# Mutating a minibinder against a Bacteroidota plasmid stabilization protein

The target is a plasmid stabilization protein from Bacteroidota, or possibly one domain of it: MNIEIRKSFEKDALRLPAPMQVQLSKLIETLIQAKQLSEISSCKKLSGYKNAYRIRMGTYRIGFLFEKETIELVRVLGRKEIYRYFP

The starting design is an 83-residue minibinder: MSPEEIFRLVEAAMRGDEEAFRRLARADGVNPDDVKPYFELLQRPNPSEEDYREAIRRAGSDGRLEAFAFQLFFLQKMARLRR

The two are predicted to dock like this:
Amino acid sequence: MNIEIRKSFEKDALRLPAPMQVQLSKLIETLIQAKQLSEISSCKKLSGYKNAYRIRMGTYRIGFLFEKETIELVRVLGRKEIYRYFP
Amino acid sequence: MSPEEIFRLVEAAMRGDEEAFRRLARADGVNPDDVKPYFELLQRPNPSEEDYREAIRRAGSDGRLEAFAFQLFFLQKMARLRR
């Protein structure tokens, strides 16, 4: 699948601890190689939104938009913060 | 250092700009001469996580050097997505 990143995601990701940055890099590689979102077991669709999803990564959550085989990474924040600021 | 400057330096290092690489290392408190294999990896098209782990083994077991390698792996991955 295609991956696009928003500048907000870049800023969030730079603040991650190094072990989480490694996990994020591996997760992005998995998303690139996946043919569909159902292959991602830690991925959940957000109720009330057309195309918003979250992936669990340890104590962090990745918020993204998905349309036409393209994943737009929007935020990576702690569990409580992601609910407040994403979508 | 701003996210924009970080990515500017990473992209320059990926093109072989050694001064850009040295600035990245020093900003992270790393002597660039201790991590020459990391600069070589940044110049490869798409090095794997294992390529970075091998470079860590060659540079030594210092946790700061290791953290810097993983940061470079992450930054290079992100830089490629931006283009």

The site on the target combines strand residues I3 and I5 with helical residues between K7 and E29. It offers nonpolar side chains, including F9, A13, L14, V22 and I28, among polar Q21 and S25 and charged E10, K26 and E29. The starting binder meets it mainly through helix 5, with further contacts from helices 1 and 4.

All structures and outcomes here are computed, and none is measured in a lab. Each design is compared with its parent, the best design up to that point.

## F to Y at position 70 and K to A at position 77

Both mutations lie in binder helix 5, where F70 rests against target V22 and K77 forms a salt bridge with target E29. The pair is predicted to be tolerated without a gain, so the parent stays. Y70 still meets V22, while A77 trades the salt bridge for contact with target S25. The bridge may be dispensable, although the mutations could be offsetting each other.

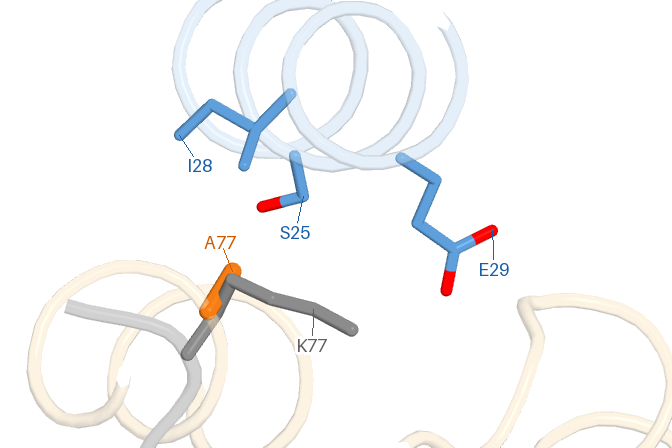
K to A at position 77, with the old side chain in gray, the new one in orange and target S25, I28 and E29 in blue. Dashes in these pictures mark polar contacts in a single prediction; a bond that most other predictions lack is treated as absent in the text.

## M to H at position 78

M78, in binder helix 5, lies against target I5, F9 and E10. Histidine here is expected to hurt and is not kept. H78 retains I5 and F9 but loses E10, and the salt bridge from binder K77 to target E29 also disappears. A rigid, polar ring probably suits this largely nonpolar patch less well than flexible methionine.

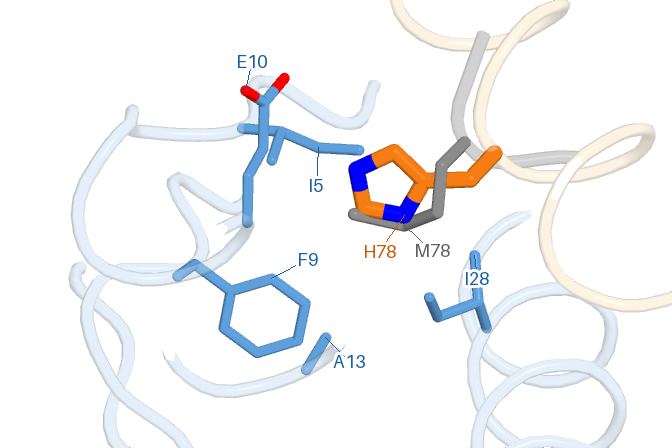
M to H at position 78, with target I5, F9, E10, A13 and I28.

## M to R at position 14

M14 sits in binder helix 1 and has no lasting contact with the target. Predicted binding is about the same with arginine, and the parent is retained. R14 does not engage the target either, which likely explains why the added charge matters so little.

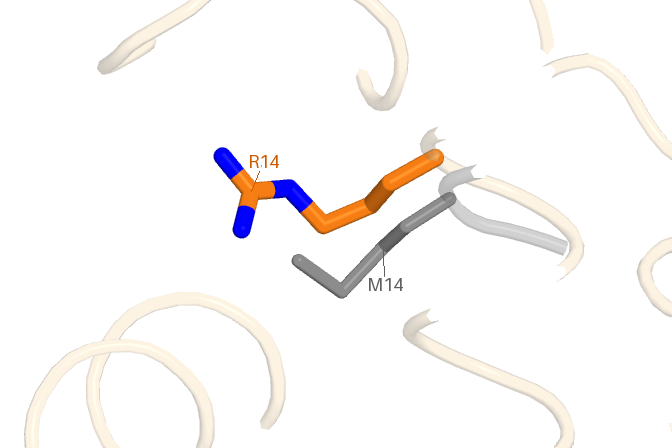
M to R at position 14, with no target residue near enough to be drawn.

## K to I at position 77

This mutation replaces the lysine that pairs with target E29 with a branched, nonpolar side chain. It is predicted to improve binding, and the design becomes the parent. I77 nestles against target S25 and I28, and binder F73 picks up target E29, although binder M78 loses target I5. Covering nonpolar surface seems to be worth more here than the salt bridge, whose charged partners can also be satisfied by water.

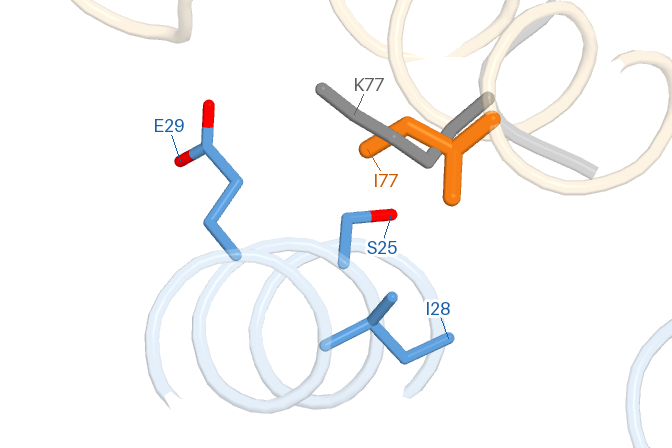
K to I at position 77, with target S25, I28 and E29.

## P to D at position 3 and D to Y at position 34

P3, in binder helix 1, touches target L14, while D34, in helix 3, makes no consistent target contact. Together the mutations give a predicted gain, and both are carried forward. D3 still touches L14, and Y34 stays off the interface. Neighboring binder E4 now forms a salt bridge with target K7, though it also approaches the like charge of target E10. A small adjustment of helix 1 may be responsible, but this design cannot assign the credit to either mutation.

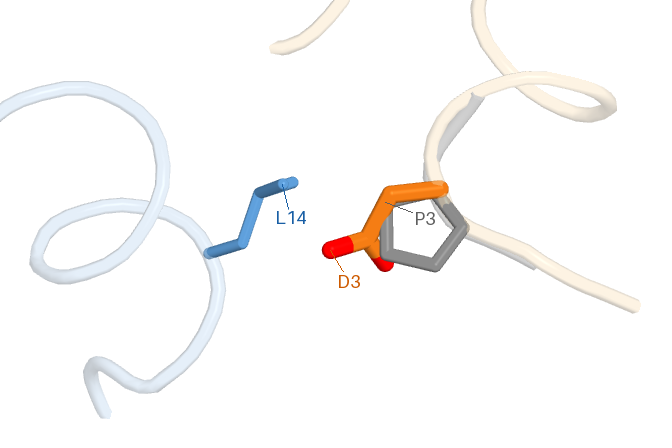
P to D at position 3, with target L14.

## M to S at position 78

In the current parent, binder M78 leans on target F9. Serine is predicted to be very damaging and is discarded. S78 hydrogen-bonds to target E10 but no longer reaches F9, and nearby contacts rearrange, with binder F74 exchanging target L14 for L24. The hydrogen bond apparently cannot replace the packing of a long nonpolar side chain.

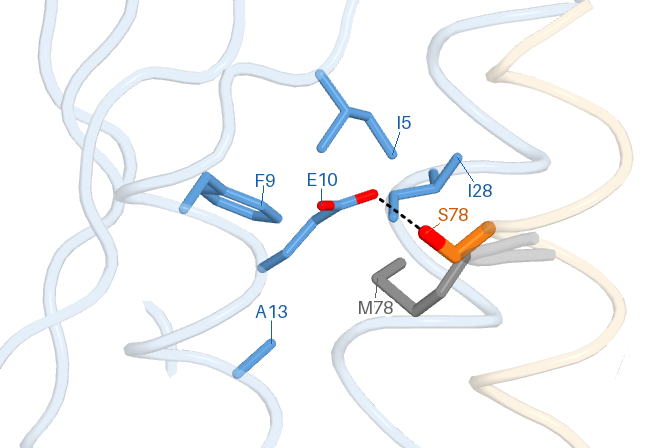
M to S at position 78, with target I5, F9, E10, A13 and I28.

## I to Y at position 77

Binder I77 fits against target S25 and I28. Exchanging it for tyrosine brings a large predicted loss, so isoleucine stays. The binder can no longer be placed reliably on the target, leaving no new contacts to interpret. One possibility is that the long aromatic side chain is too bulky for the space.

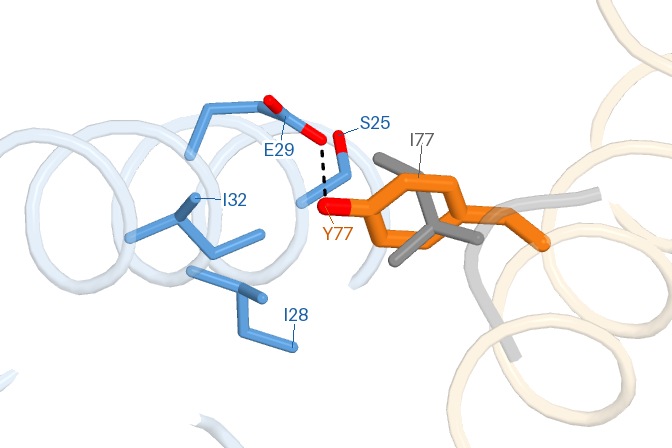
I to Y at position 77, with target S25, I28, E29 and I32.

## F to N at position 7

F7 extends from binder helix 1 onto target E10 and L14. Asparagine is expected to hurt badly and is not adopted. The modelled complex is too uncertain for its contacts to explain why. A small polar amide plausibly fails to cover L14 as the phenyl ring does, and it might also unsettle the binder's own packing.

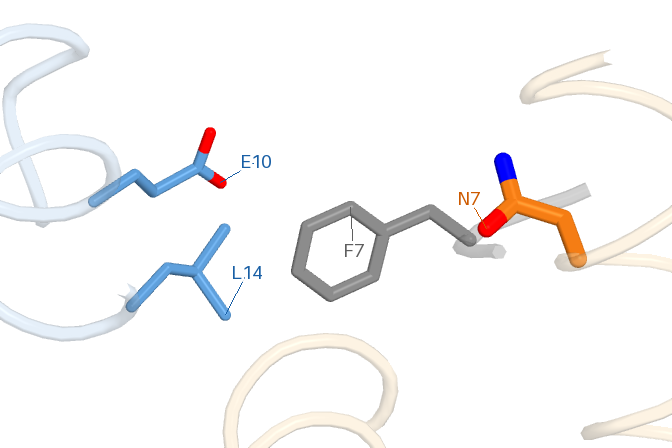
F to N at position 7, with target E10 and L14.

## D to I at position 3

Binder D3 contacts target L14 from the beginning of helix 1. Isoleucine is predicted to impair binding, and the parent keeps aspartate. The new side chain also touches L14, so the contacts do not account for the result. Aspartate often stabilizes the first turn of a helix, which could matter more here than a greasier contact.

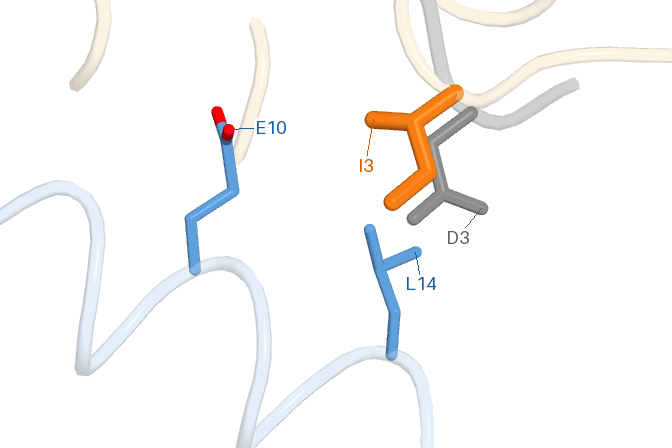
D to I at position 3, with target E10 and L14.

## E to I at position 49

E49, in binder helix 4, lies against target K26 and near the like charge of target E29. The mutation is expected to make little difference, and the parent stands. I49 only grazes target V22, K26 and E29, while binder R53 now sits close to the similarly positive K26. Relief of one repulsion may be balanced by looser contact and a new repulsion.

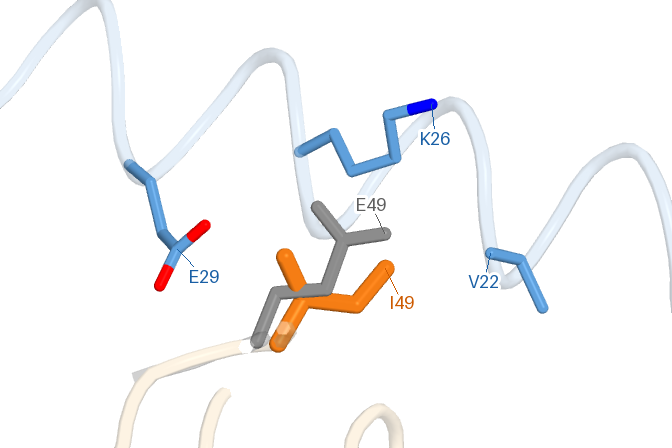
E to I at position 49, with target V22, K26 and E29.

## D to S at position 3 and M to V at position 78

In the parent, binder D3 meets target L14 and binder M78 meets target F9. This combination is predicted to impair binding severely, and neither mutation is kept. S3 merely brushes target K11 and L14. V78 touches target I5 in place of F9, and binder F74 again shifts from target L14 to L24. The resemblance to serine at position 78 suggests that valine is too short, but the mutation at position 3 may share the blame.

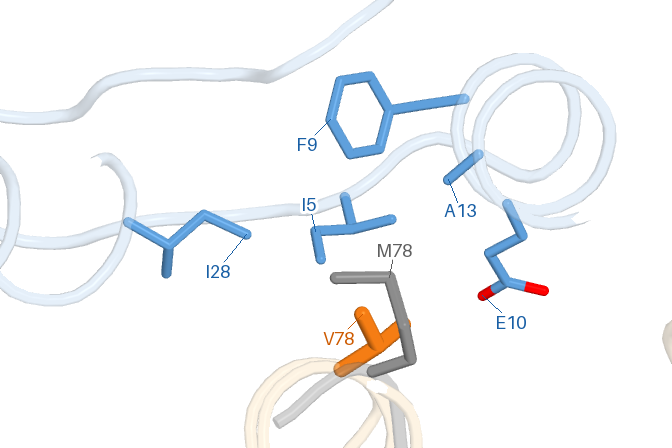
M to V at position 78, with target I5, F9, E10, A13 and I28.

## Q to K at position 71 and I to K at position 77

Within binder helix 5, Q71 has no regular partner on the target, whereas I77 contacts target S25 and I28. The outcome is a predicted loss, leaving the parent in place. K71 stays clear of the target. K77 keeps S25 and restores the salt bridge with target E29 but gives up I28, and binder E49 and F73 lose their packing against target K26 and E29, respectively. This fits the earlier preference for isoleucine, though the effect of K71 is not isolated.

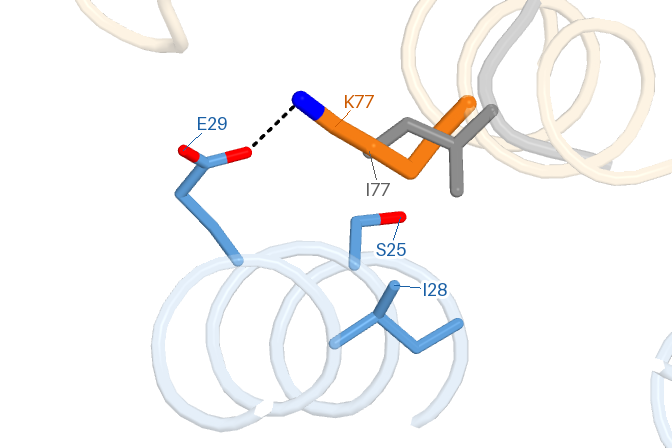
I to K at position 77, with target S25, I28 and E29.

## F to W at position 73

F73, in binder helix 5, rests on target S25 and E29. Tryptophan is predicted to be advantageous, making this design the new parent. W73 contacts target S25 and K26, and binder R53 comes near the like charge of K26. The broader indole ring probably covers the hydrocarbon stem of that lysine well enough to outweigh any repulsion.

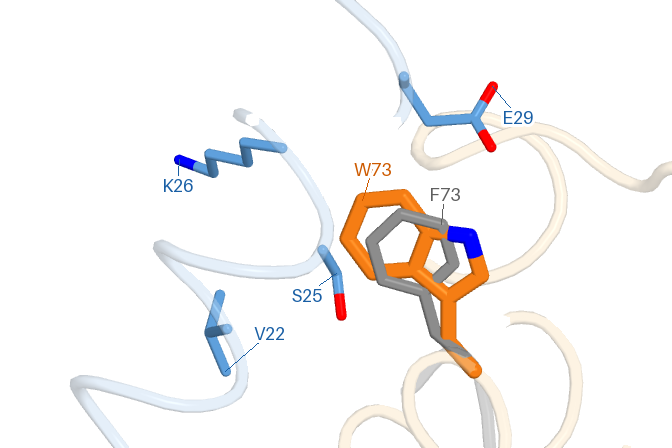
F to W at position 73, with target V22, S25, K26 and E29.

## L to V at position 81

Near the end of binder helix 5, L81 reaches target strand residues I3 and I5 as well as helical I28. Valine produces a large predicted loss and is dropped. V81 keeps the strand contacts but falls short of I28, and binder F7 loses target E10. Being nonpolar is apparently not enough, as the position seems to need leucine's reach to span the patch.

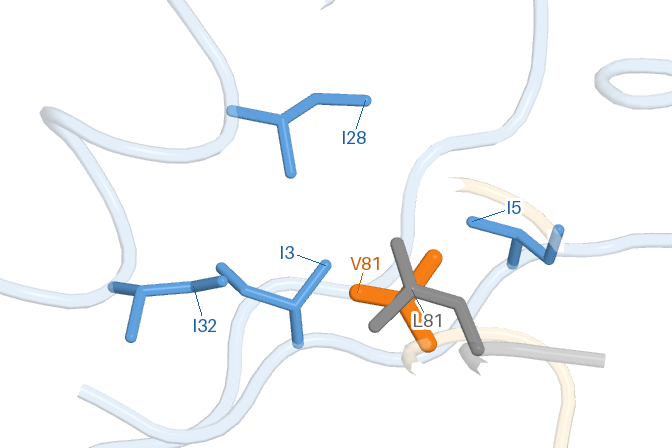
L to V at position 81, with target I3, I5, I28 and I32.

## I to K at position 77

Binder I77, which sits against target S25 and I28, now returns to lysine as a lone mutation in the parent carrying W73. The change is predicted to be highly damaging, so I77 remains. K77 touches target S25, I28 and E29 and forms the salt bridge with E29, so lost contacts are not the explanation. The cost may come from stripping water off a charged side chain beside nonpolar I28.

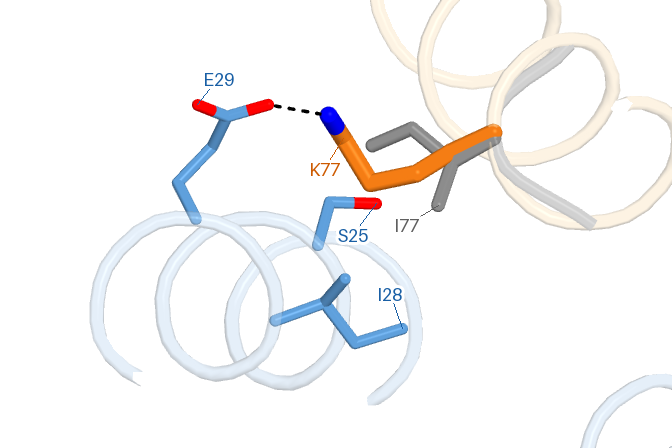
I to K at position 77, with target S25, I28 and E29.

## F to S at position 74

F74, in binder helix 5, lies across target A13, L14 and Q21. Serine is expected to hurt greatly and is not carried forward. S74 makes only glancing contact with target Q21 and S25. Farther along the helix, binder L81 loses target I28 and binder R82 loses target I5. Removing the ring likely leaves a gap and alters how the helix sits.

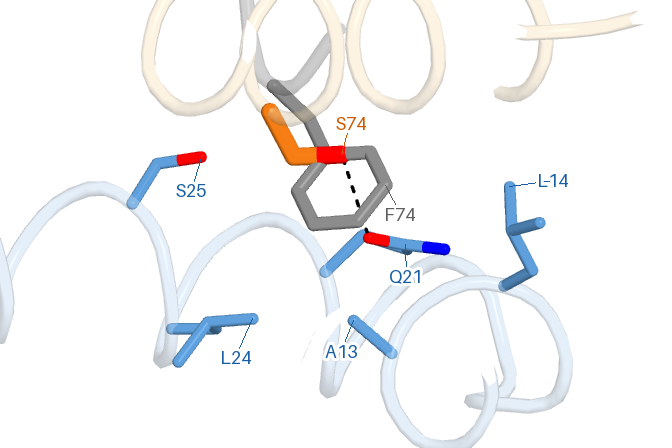
F to S at position 74, with target A13, L14, Q21, L24 and S25.

## F to T at position 74

Here threonine replaces the same ring over target A13, L14 and Q21. The design shows a predicted loss, milder than with serine, and F74 is retained. T74 hydrogen-bonds to the backbone of target Q21 and to target S25, but binder L81 and R82 again lose target I28 and I5. The hydrogen bonds and extra methyl group may recover part of what the ring provides.

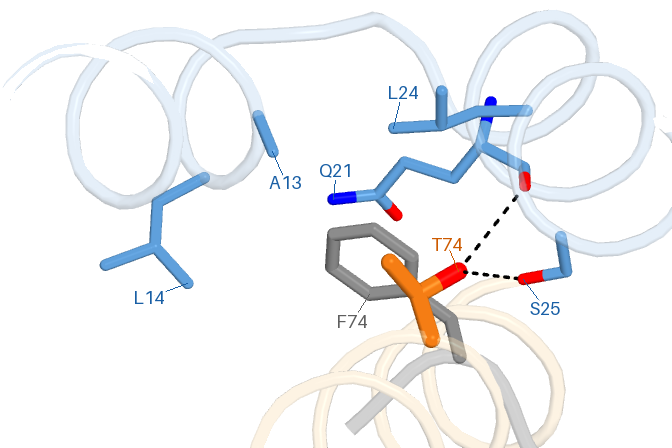
F to T at position 74, with target A13, L14, Q21, L24 and S25.

## R to L at position 53

R53, in binder helix 4, holds its positive charge close to target K26. Leucine is predicted to impair binding, so the parent is unchanged. L53 removes the apparent repulsion and makes no lasting target contact, which leaves the result unexplained by the contacts. Arginine may instead help to support the binder's own structure.

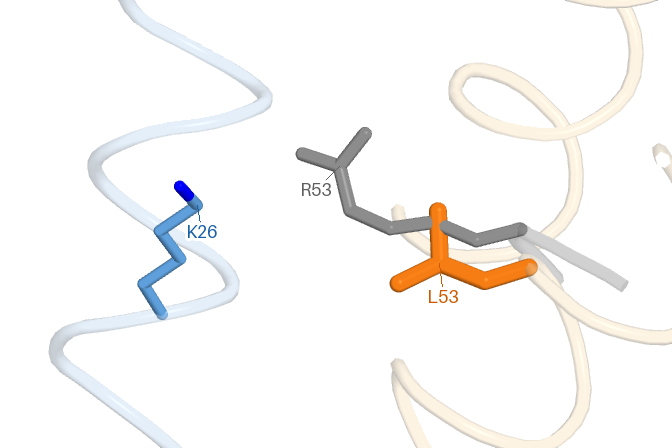
R to L at position 53, with target K26.

## The final design

The best design overall is the one that introduces W73: MSDEEIFRLVEAAMRGDEEAFRRLARADGVNPDYVKPYFELLQRPNPSEEDYREAIRRAGSDGRLEAFAFQLWFLQIMARLRR

It carries P to D at position 3, D to Y at position 34, F to W at position 73 and K to I at position 77. Together these amount to a large predicted gain over the start, and the interface is modelled with confidence.

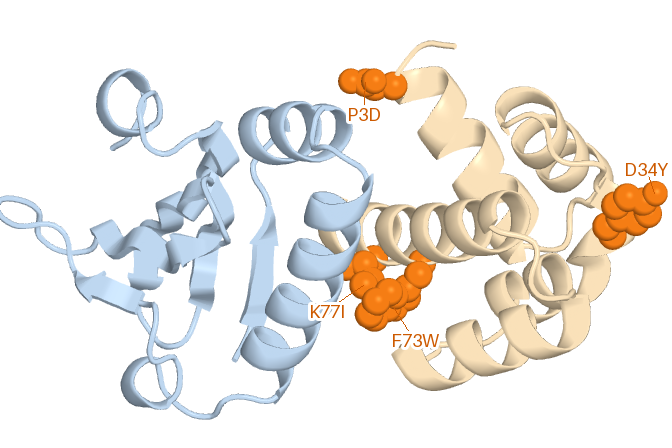
The whole final complex, with the target in pale blue, the binder in pale orange and the side chains that differ from the start as orange spheres.

## What this target wants from a binder

The predictions favor a closely fitted, largely nonpolar face on binder helix 5. That means a broad tryptophan ring at position 73 over target S25 and K26, phenylalanine at 74 across target A13, L14 and Q21, and compact isoleucine at 77 against target S25 and I28. Flexible methionine at 78 reaches target F9, and leucine at 81 spans target I3, I5 and I28.

On binder helix 1, they favor an aromatic F7 against target E10 and L14, and aspartate over isoleucine at position 3. On helix 4, arginine is preferred to leucine at 53 despite the nearby target lysine. Binder E49 and R82 form salt bridges with target K26 and E10 in the final model, but position 49 tolerates isoleucine in an earlier parent, and position 82 is untested.

The changes to avoid, by these predictions, are smaller or more polar side chains at binder positions 7, 74 and 78, a shorter one at 81, and tyrosine or lysine at 77. On helix 5, a new hydrogen bond or salt bridge is not expected to repay the loss of a well-fitted nonpolar side chain.